# Recognizing a helical surface on a Sphingomonadales heme-binding protein

A helical surface that mixes hydrocarbon with amides and charges poses a double problem. A binder must cover the nonpolar side chains while compensating polar groups for any water it displaces. The site studied here, on a heme-binding protein from Sphingomonadales, is such a surface, and its partner is a helical minibinder of 94 residues.

Target sequence: MKQVTMLDAADARLLIEFAIGAADMLSVPQNIAVVDASGALLAFHRMDGAKPYTGDFAIAKARTAAGLHAPTERLGEIALPGQRGFGLNTLRSGDVAILGGGVPVTVSGAVAGAIGISSGTVHQDADVANRAVQQFEIQAASAQTIG

Starting binder: GPPDIALKRLIEILEKAEDKGDFDKALDVLAVLIHYLRKHFRAGDQFSKKNLKRLRAVAKRLMKKAGKANRKDVKKYARTVIEIIDDGEAAASQ

Structure prediction before any mutation:
């Protein structure tokens, strides 16, 4: 039997807090979704000014990053014509996101969940996601060796 | 206590980022410090004077280095850390 580390609701709130800070630095309001390692939605936050239409994009990016254990930007690279993953974005009735903004959250070498960001350019979405995850992982690492 | 131990570890990571001139890492650690300090001061927790003094020193150095490197984001977060420390110390002296 295998133990699985999963994000909880408090982790999701912290990730959203970090993402809001990173989005504020870019002056680009975002939709922010956090899922656990199963892909189940833990939290969603739409910043004022973010496009409501792209909220579901943030959720899809989070689920995709958690399920495939990879940033959605990297999945986009393999989904190009002629690459081994061409057509990846057609799976799950199109719910596999291949645009930047989905990033897995890793704790002790295992994917514990993911964040998904959408409303800016794909580069802005990816930057916010990467920043939030790095900050979360720094905090988690600093807490793990108490004792 | 345990909040002070994690604070010391965050300071060490920040100092390493400062030594390497890694402003992206410094930005991420400063963001964590802002959250961590606010959380614990709001809860009424205290940090050692030694760790707060050490943190203030590295944040002041980062403000100068970030200013010279045109990293306004790092400079802003470093200033925010200093302000949080100042507010926390002022409250403790009342």
């Amino acid at each position: 039997m295998k133990q699985v580390t999963m994000l909880d609701a408090a982790d999701a709130r912290l990730l959203i807090e970090f993402a809001i800070g990173a989005a504020d630095m870019l002056s680009v309001p975002q939709n922010i979704a956090v899922v656990d390692a199963s892909g189940a939605l833990l939290a969603f936050h739409r910043m004022d000014g973010a496009k409501p239409y792209t909220g579901d994009f943030a959720i899809a990016k989070a689920r995709t990053a958690a399920g495939l254990h990879a940033p959605t930007e990297r999945l986009g690279e393999i989904a190009l014509p002629g690459q081994r993953g061409f057509g990846l974005n057609t799976l799950r009735s199109g719910d596999v996101a291949i645009l930047g903004g989905g990033v897995p959250v890793t704790v002790s070498g295992a994917v514990a969940g993911a964040i998904g960001i959408s409303s800016g350019t794909v580069h802005q979405d990816a930057d916010v996601a990467n920043r939030a995850v790095q900050q979360f992982e720094i905090q988690a690492a600093s807490a793990q060796t108490i004792g | 206590g345990p909040p002070d131990i994690a604070l010391k570890r965050l300071i060490e990571i920040l100092e390493k980022a400062e030594d390497k001139g890694d402003f992206d890492k410094a930005l991420d650690v400063l963001a964590v410090l802002i959250h961590y300090l606010r959380k614990h001061f709001r809860a009424g927790d205290q940090f050692s004077k030694k760790n707060l003094k050490r943190l203030r020193a590295v944040a002041k150095r980062l403000m100068k280095k970030a200013g010279k490197a045109n990293r306004k984001d790092v400079k802003k977060y470093a200033r925010t850390v200093i302000e949080i420390i100042d507010d926390g110390e002022a409250a403790a002296s009342q």

All structures and outcomes below reflect how a predictive model sees the interface, and none comes from an experiment. Each round makes replacements in the incumbent, the best design so far, and is judged against it.

## The middle of helix 2

Round 1 changes binder alanine 31 to proline, valine 32 to glutamate and aspartate 73 to glutamine. On the target, Ala31 rests against Gln135, Val32 sits among Phe18, Gln135, Ile138 and Gln139, and Asp73 touches Met25. Predicted affinity decreases sharply, and no reliable complex emerges. Proline may distort the helix, and glutamate may bury a charge in partly nonpolar surroundings.

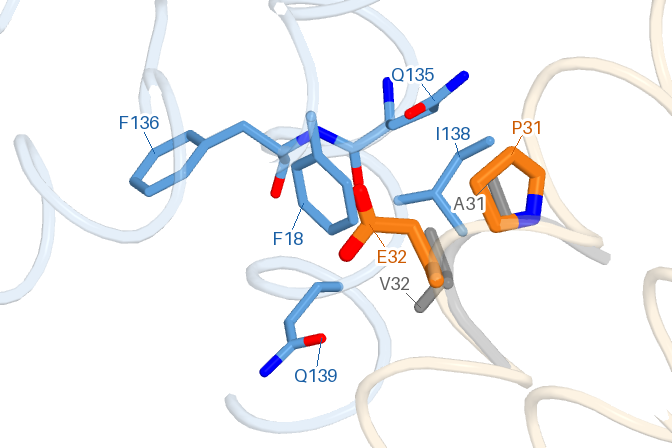
Valine 32 to glutamate and alanine 31 to proline, overlaid on the earlier pose near target Phe18, Gln135 and Ile138, with old side chains gray, new ones orange and target residues blue. The close-ups each come from a single predicted structure, whose polar contacts are dashed; the discussion ignores those that don't recur across predictions.

Round 2 takes aspartate 28 to asparagine and leucine 55, which has no lasting target contact, to alanine. Asp28 forms a salt bridge with target Arg131 and a hydrogen bond with Gln135. Predicted affinity is essentially unchanged, so the incumbent stays. Asn28 hydrogen-bonds to target Gln134 and Gln135, perhaps offsetting the salt bridges to Arg131 lost both here and at binder Asp24.

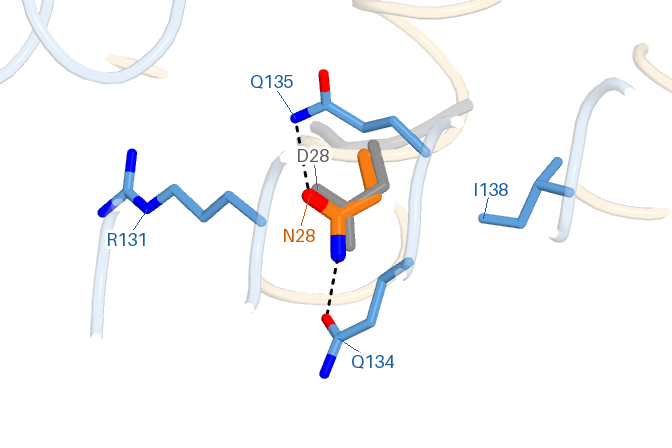
Aspartate 28 to asparagine, beside target Arg131, Gln134 and Gln135.

## The edges of the interface

In round 3, lysine 25 goes to methionine, leucine 27 to valine and tyrosine 77, on helix 4, to phenylalanine. They lie against target Ile138, Arg131 and Met25, respectively. The combination is computed to be highly unfavorable and yields no dependable pose. Valine's modest helix propensity and the loss of polar groups are possible causes, but they cannot be separated.

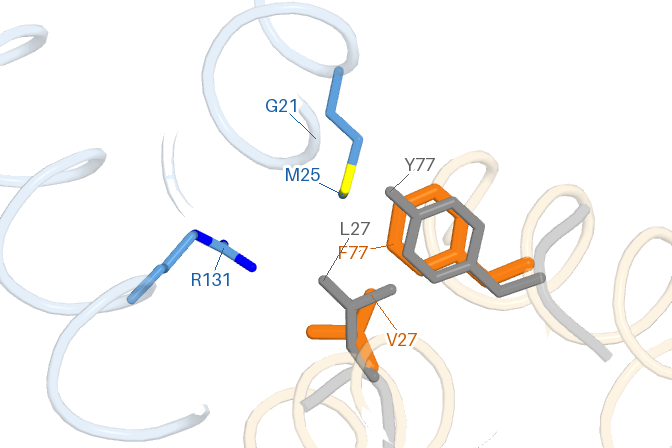
Tyrosine 77 to phenylalanine and leucine 27 to valine, near target Gly21, Met25 and Arg131.

Round 4 alters helix 1, changing arginine 9 to glutamate and leucine 10 to lysine. Both original residues touch target Ser142, and Arg9 also hydrogen-bonds to its backbone and to Thr145. The variant is predicted to bind more weakly. Glu9 and Lys10 only graze the target, suggesting that the pair gives up useful packing and hydrogen bonding at the end of the target helix.

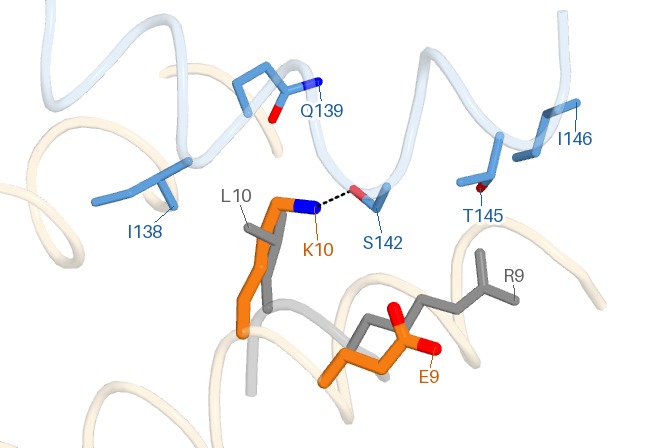
Arginine 9 to glutamate and leucine 10 to lysine, near target Gln139, Ser142 and Thr145.

## Opposite Glu17 and Arg131

Round 5 combines glycine 1 to serine, away from the interface, with aspartate 28 to methionine and histidine 35 to tyrosine. Asp28 pairs with target Arg131, while His35 lies over Leu14, Glu17 and Phe18 and hydrogen-bonds to Glu17. Computed affinity stays about level, and the variant is set aside. Met28 lies along target Arg131, Gln134 and Gln135, and Tyr35 covers the same residues as histidine. Packing may be compensating for the lost polar bonds.

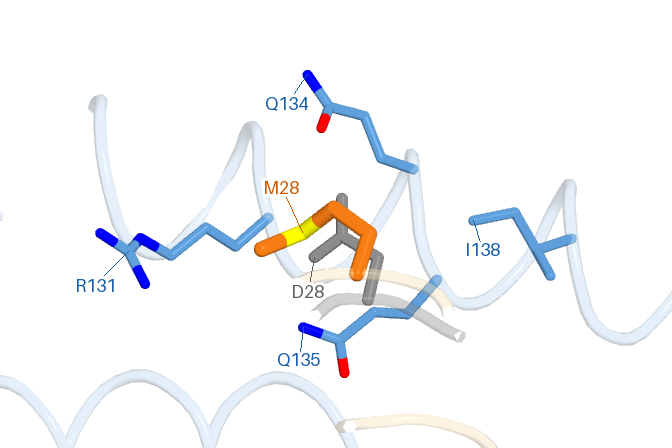
Aspartate 28 to methionine, among target Arg131, Gln134 and Gln135.

Glycine 1 to serine recurs in round 6, with alanine 31 to isoleucine and histidine 35 to arginine. Ala31 touches target Gln135, and His35 bonds to Glu17. These replacements are expected to enhance affinity, and the variant becomes the incumbent. Arg35 forms a salt bridge with target Glu17 and leans on Phe18, Ile31 keeps the Gln135 contact, and binder Val29 now meets target Ile138. Charge pairing and fuller packing may both contribute.

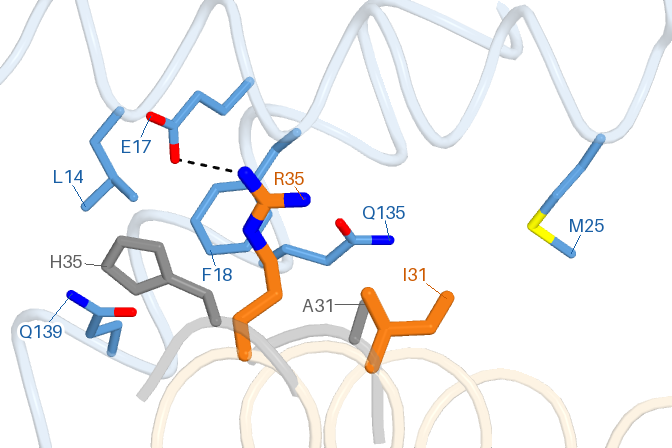
Histidine 35 to arginine and alanine 31 to isoleucine, near target Glu17, Phe18 and Gln135.

Round 7 changes isoleucine 13 to leucine and arginine 35 to alanine. Ile13 merely brushes target Ile138, whereas Arg35 engages Glu17 and Phe18. The pair is predicted to diminish binding greatly. Leu13 remains marginal, Ala35 reaches only Phe18, and binder Lys25, Val29 and Tyr77 lose their target packing. The missing bulk and salt bridge at position 35 are the likelier cause.

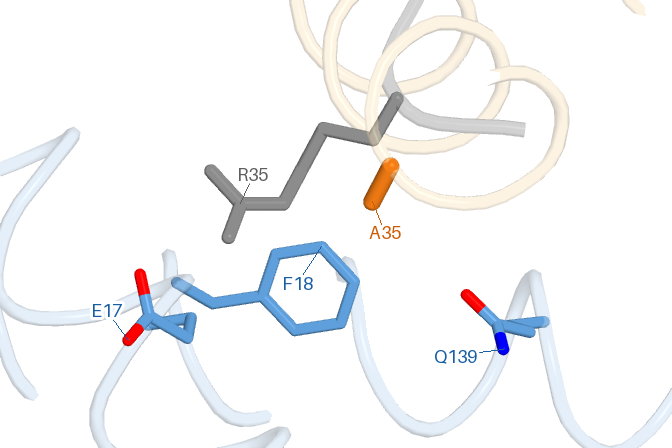
Arginine 35 to alanine, facing target Glu17 and Phe18.

Round 8 pairs isoleucine 5 to leucine with aspartate 28 to asparagine. Ile5 makes no persistent target contact, and Asp28 still bonds to target Arg131 and Gln135. Predicted affinity increases, and both replacements pass into a new incumbent. Leu5 stays off the interface, while Asn28 packs and hydrogen-bonds with target Gln134 and Gln135. An amide can both donate and accept hydrogen bonds, which suits glutamine neighbors. Yet round 2 shows no gain with it, so the benefit may depend on Leu5 or the wider sequence.

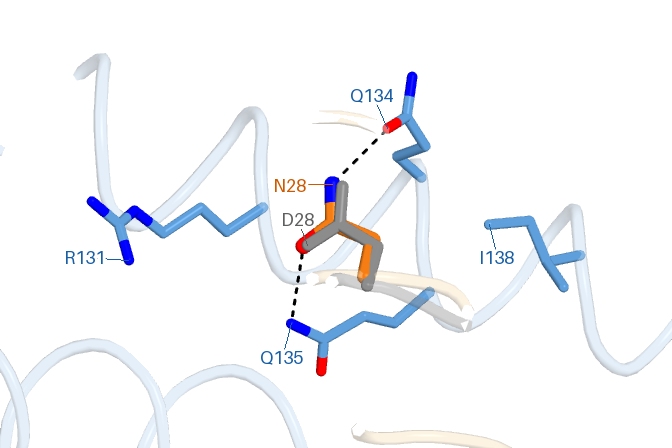
Aspartate 28 to asparagine, with target Arg131, Gln134 and Gln135 alongside.

## The Phe18 and Ile138 patch and its rim

Round 9 brings valine 32 to isoleucine and arginine 35 to aspartate. Val32 lies against target Phe18 and Ile138, and Arg35 pairs with Glu17. The design is predicted to bind far more weakly and has no trustworthy placement. Aspartate would confront Glu17 with a like charge, and isoleucine may crowd the space that valine fills.

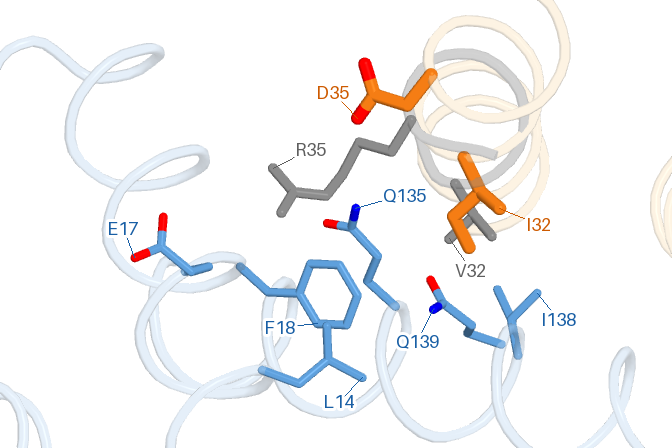
Valine 32 to isoleucine and arginine 35 to aspartate, near target Glu17, Phe18 and Ile138.

In round 10, leucine 10 becomes glutamine, isoleucine 31 becomes methionine and arginine 35 becomes threonine. The outgoing residues contact target Ser142, Gln135 and the Glu17–Phe18 pair, respectively. A large decrease in affinity is predicted, with no convincing complex. Threonine may be too short to do arginine's work, though either other replacement could share responsibility.

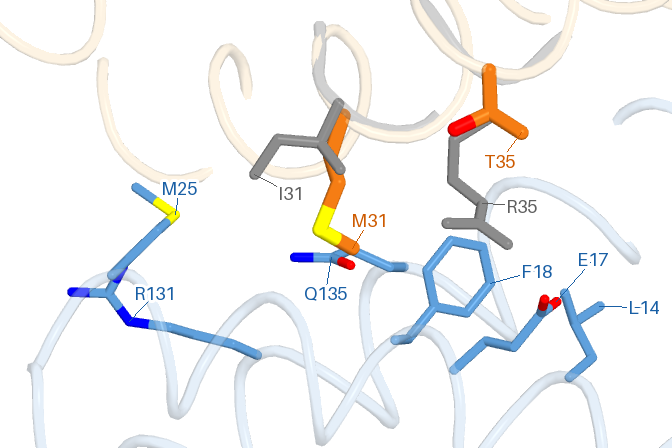
Arginine 35 to threonine and isoleucine 31 to methionine, overlaid on the earlier pose near target Glu17, Phe18 and Gln135.

Round 11 changes leucine 5, outside the interface, to methionine, and valine 32, nestled among target Phe18, Gln135, Ile138 and Gln139, to glycine. This is expected to reduce affinity severely, and the binder's position becomes uncertain. Glycine is the stronger suspect, since it removes a central side chain and tends to destabilize helices.

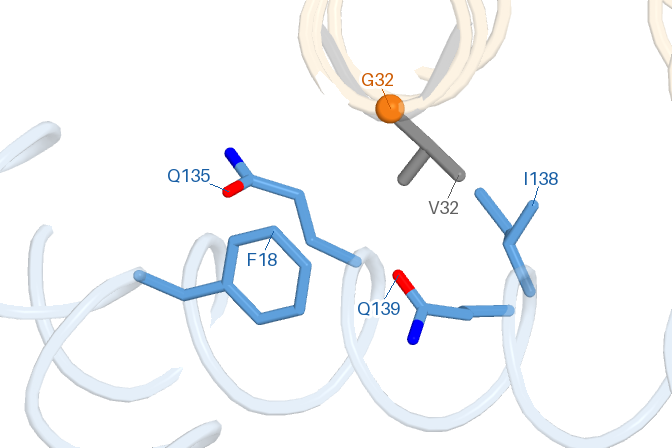
Valine 32 to glycine, overlaid on the earlier pose among target Phe18, Gln135, Ile138 and Gln139.

Round 12 takes the noncontacting leucine 5 to glutamine, lysine 25 to tyrosine and tyrosine 77 to asparagine. Lys25 by now only skims target Gln134, while Tyr77 rests on target Met25. Predicted affinity decreases steeply. The binder shifts, and Tyr25 lies against target Gln134 and Ile138 and hydrogen-bonds to Glu137. Meanwhile Asn77 leaves Met25, and binder Asn28 loses target Gln134. The new contacts apparently fail to repay those surrendered.

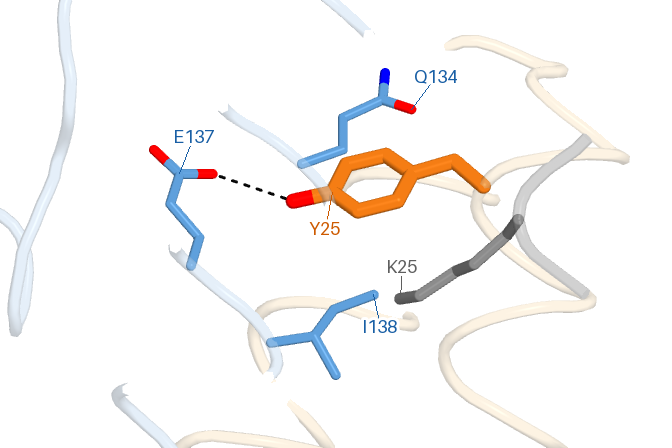
Lysine 25 to tyrosine, beside target Gln134, Glu137 and Ile138.

## Helix 2 from Met25 to Gln139 of the target

Round 13 changes arginine 35 to tyrosine and tyrosine 36 to asparagine. Arg35 holds the salt bridge to target Glu17, and Tyr36 has no regular partner on the target. The pair is predicted to boost binding and is carried forward. Tyr35 spreads across target Leu14, Glu17, Phe18 and Gln139, and Asn36 hydrogen-bonds to Gln139. Target Phe18 now meets binder Ile31 instead of Val32. Broad aromatic packing and an amide pairing plausibly outweigh the salt bridge, although tyrosine brings no net gain in round 5 and cannot be credited alone.

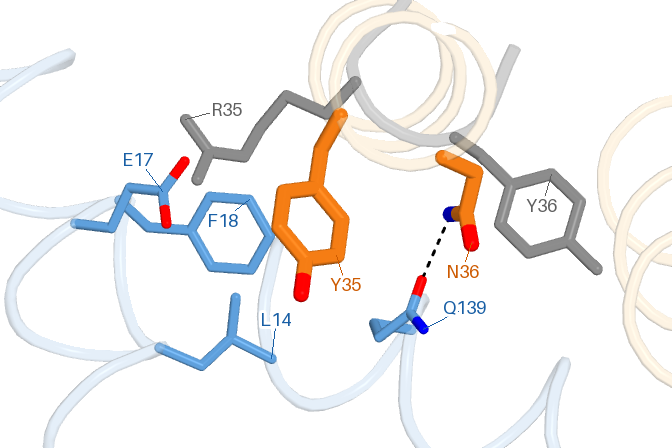
Arginine 35 to tyrosine and tyrosine 36 to asparagine, near target Leu14, Glu17, Phe18 and Gln139.

Round 14 takes isoleucine 31 to alanine and valine 32 to leucine. Ile31 contacts target Phe18 and Gln135, and Val32 contacts Gln135, Ile138 and Gln139. The change is computed to be strongly unfavorable. Leu32 reaches Phe18 as Ala31 loses it, but binder Lys25 and Val29 leave target Ile138, and binder Ala6 leaves Ser142. The longer leucine may be holding the helices apart.

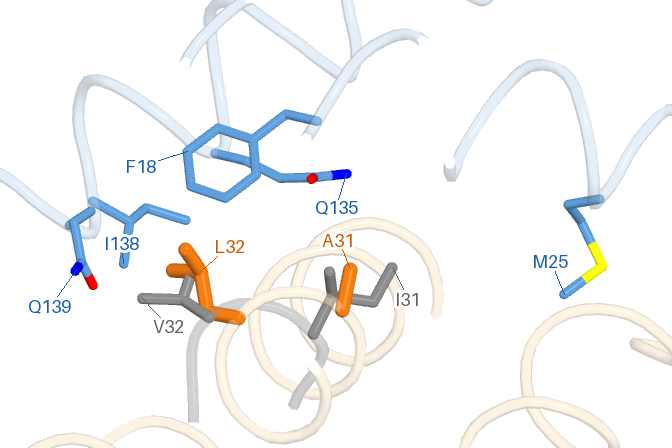
Valine 32 to leucine and isoleucine 31 to alanine, among target Phe18, Gln135 and Ile138.

Round 15 combines leucine 27 to phenylalanine, isoleucine 31 to phenylalanine and asparagine 36 to leucine. Leu27 lightly touches target Met25 and Arg131, Ile31 meets Phe18 and Gln135, and Asn36 bonds to Gln139. The variant is predicted to bind much more weakly. Phe27 settles against Met25 and Arg131, but Phe31 trades Phe18 for target Gly21, and both Leu36 and Tyr35 lose Gln139. Added hydrophobic bulk seems a poor substitute for the earlier fit.

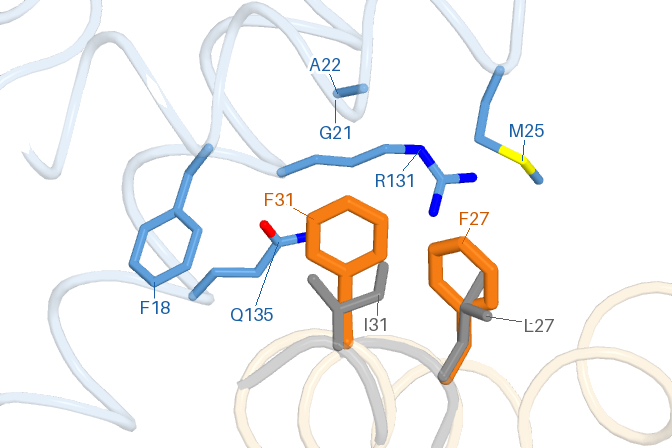
Isoleucine 31 and leucine 27 to phenylalanine, near target Phe18, Gly21, Met25 and Arg131.

## What the target asks of a binder

The best design is that of round 13, which is predicted to bind far more tightly than the start and has a confidently modelled interface. It carries Ser1, Leu5, Asn28, Ile31, Tyr35 and Asn36.

Final binder: SPPDLALKRLIEILEKAEDKGDFDKALNVLIVLIYNLRKHFRAGDQFSKKNLKRLRAVAKRLMKKAGKANRKDVKKYARTVIEIIDDGEAAASQ

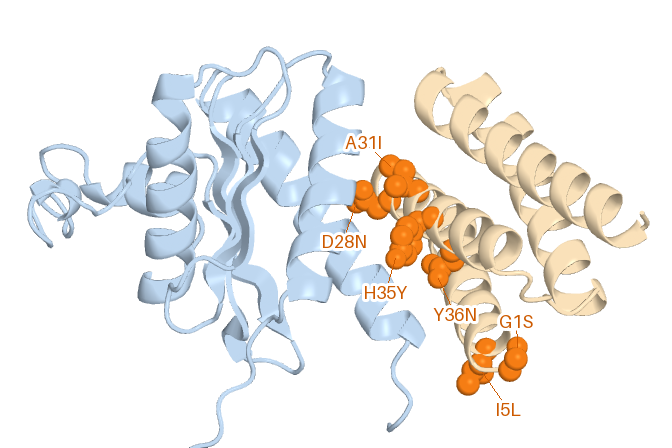
The final complex, with the target pale blue, the binder pale orange and side chains that differ from the start as orange spheres.

The predictions favor an interface carried by binder helix 2, with the caution that no replacement is tested alone. Its center suits compact, branched hydrocarbon: isoleucine at 31 against target Phe18, and valines at 29 and 32 against Ile138. Position 35 calls for a large side chain over target Glu17 and Phe18, preferably tyrosine when paired with Asn36, though arginine also serves. Asparagines at 28 and 36 match target Gln134, Gln135 and Gln139, and a salt bridge to Arg131 appears dispensable. At the edges, the predictions favor keeping Arg9 and Leu10 on target Ser142 and Tyr77 on target Met25.

They disfavor short or acidic residues at 35, proline or phenylalanine at 31, and replacing Arg9 and Leu10 with glutamate and lysine. Position 32 looks especially restrictive, since every variant that gives up its valine, whether for something smaller, larger or charged, is predicted to bind far more weakly.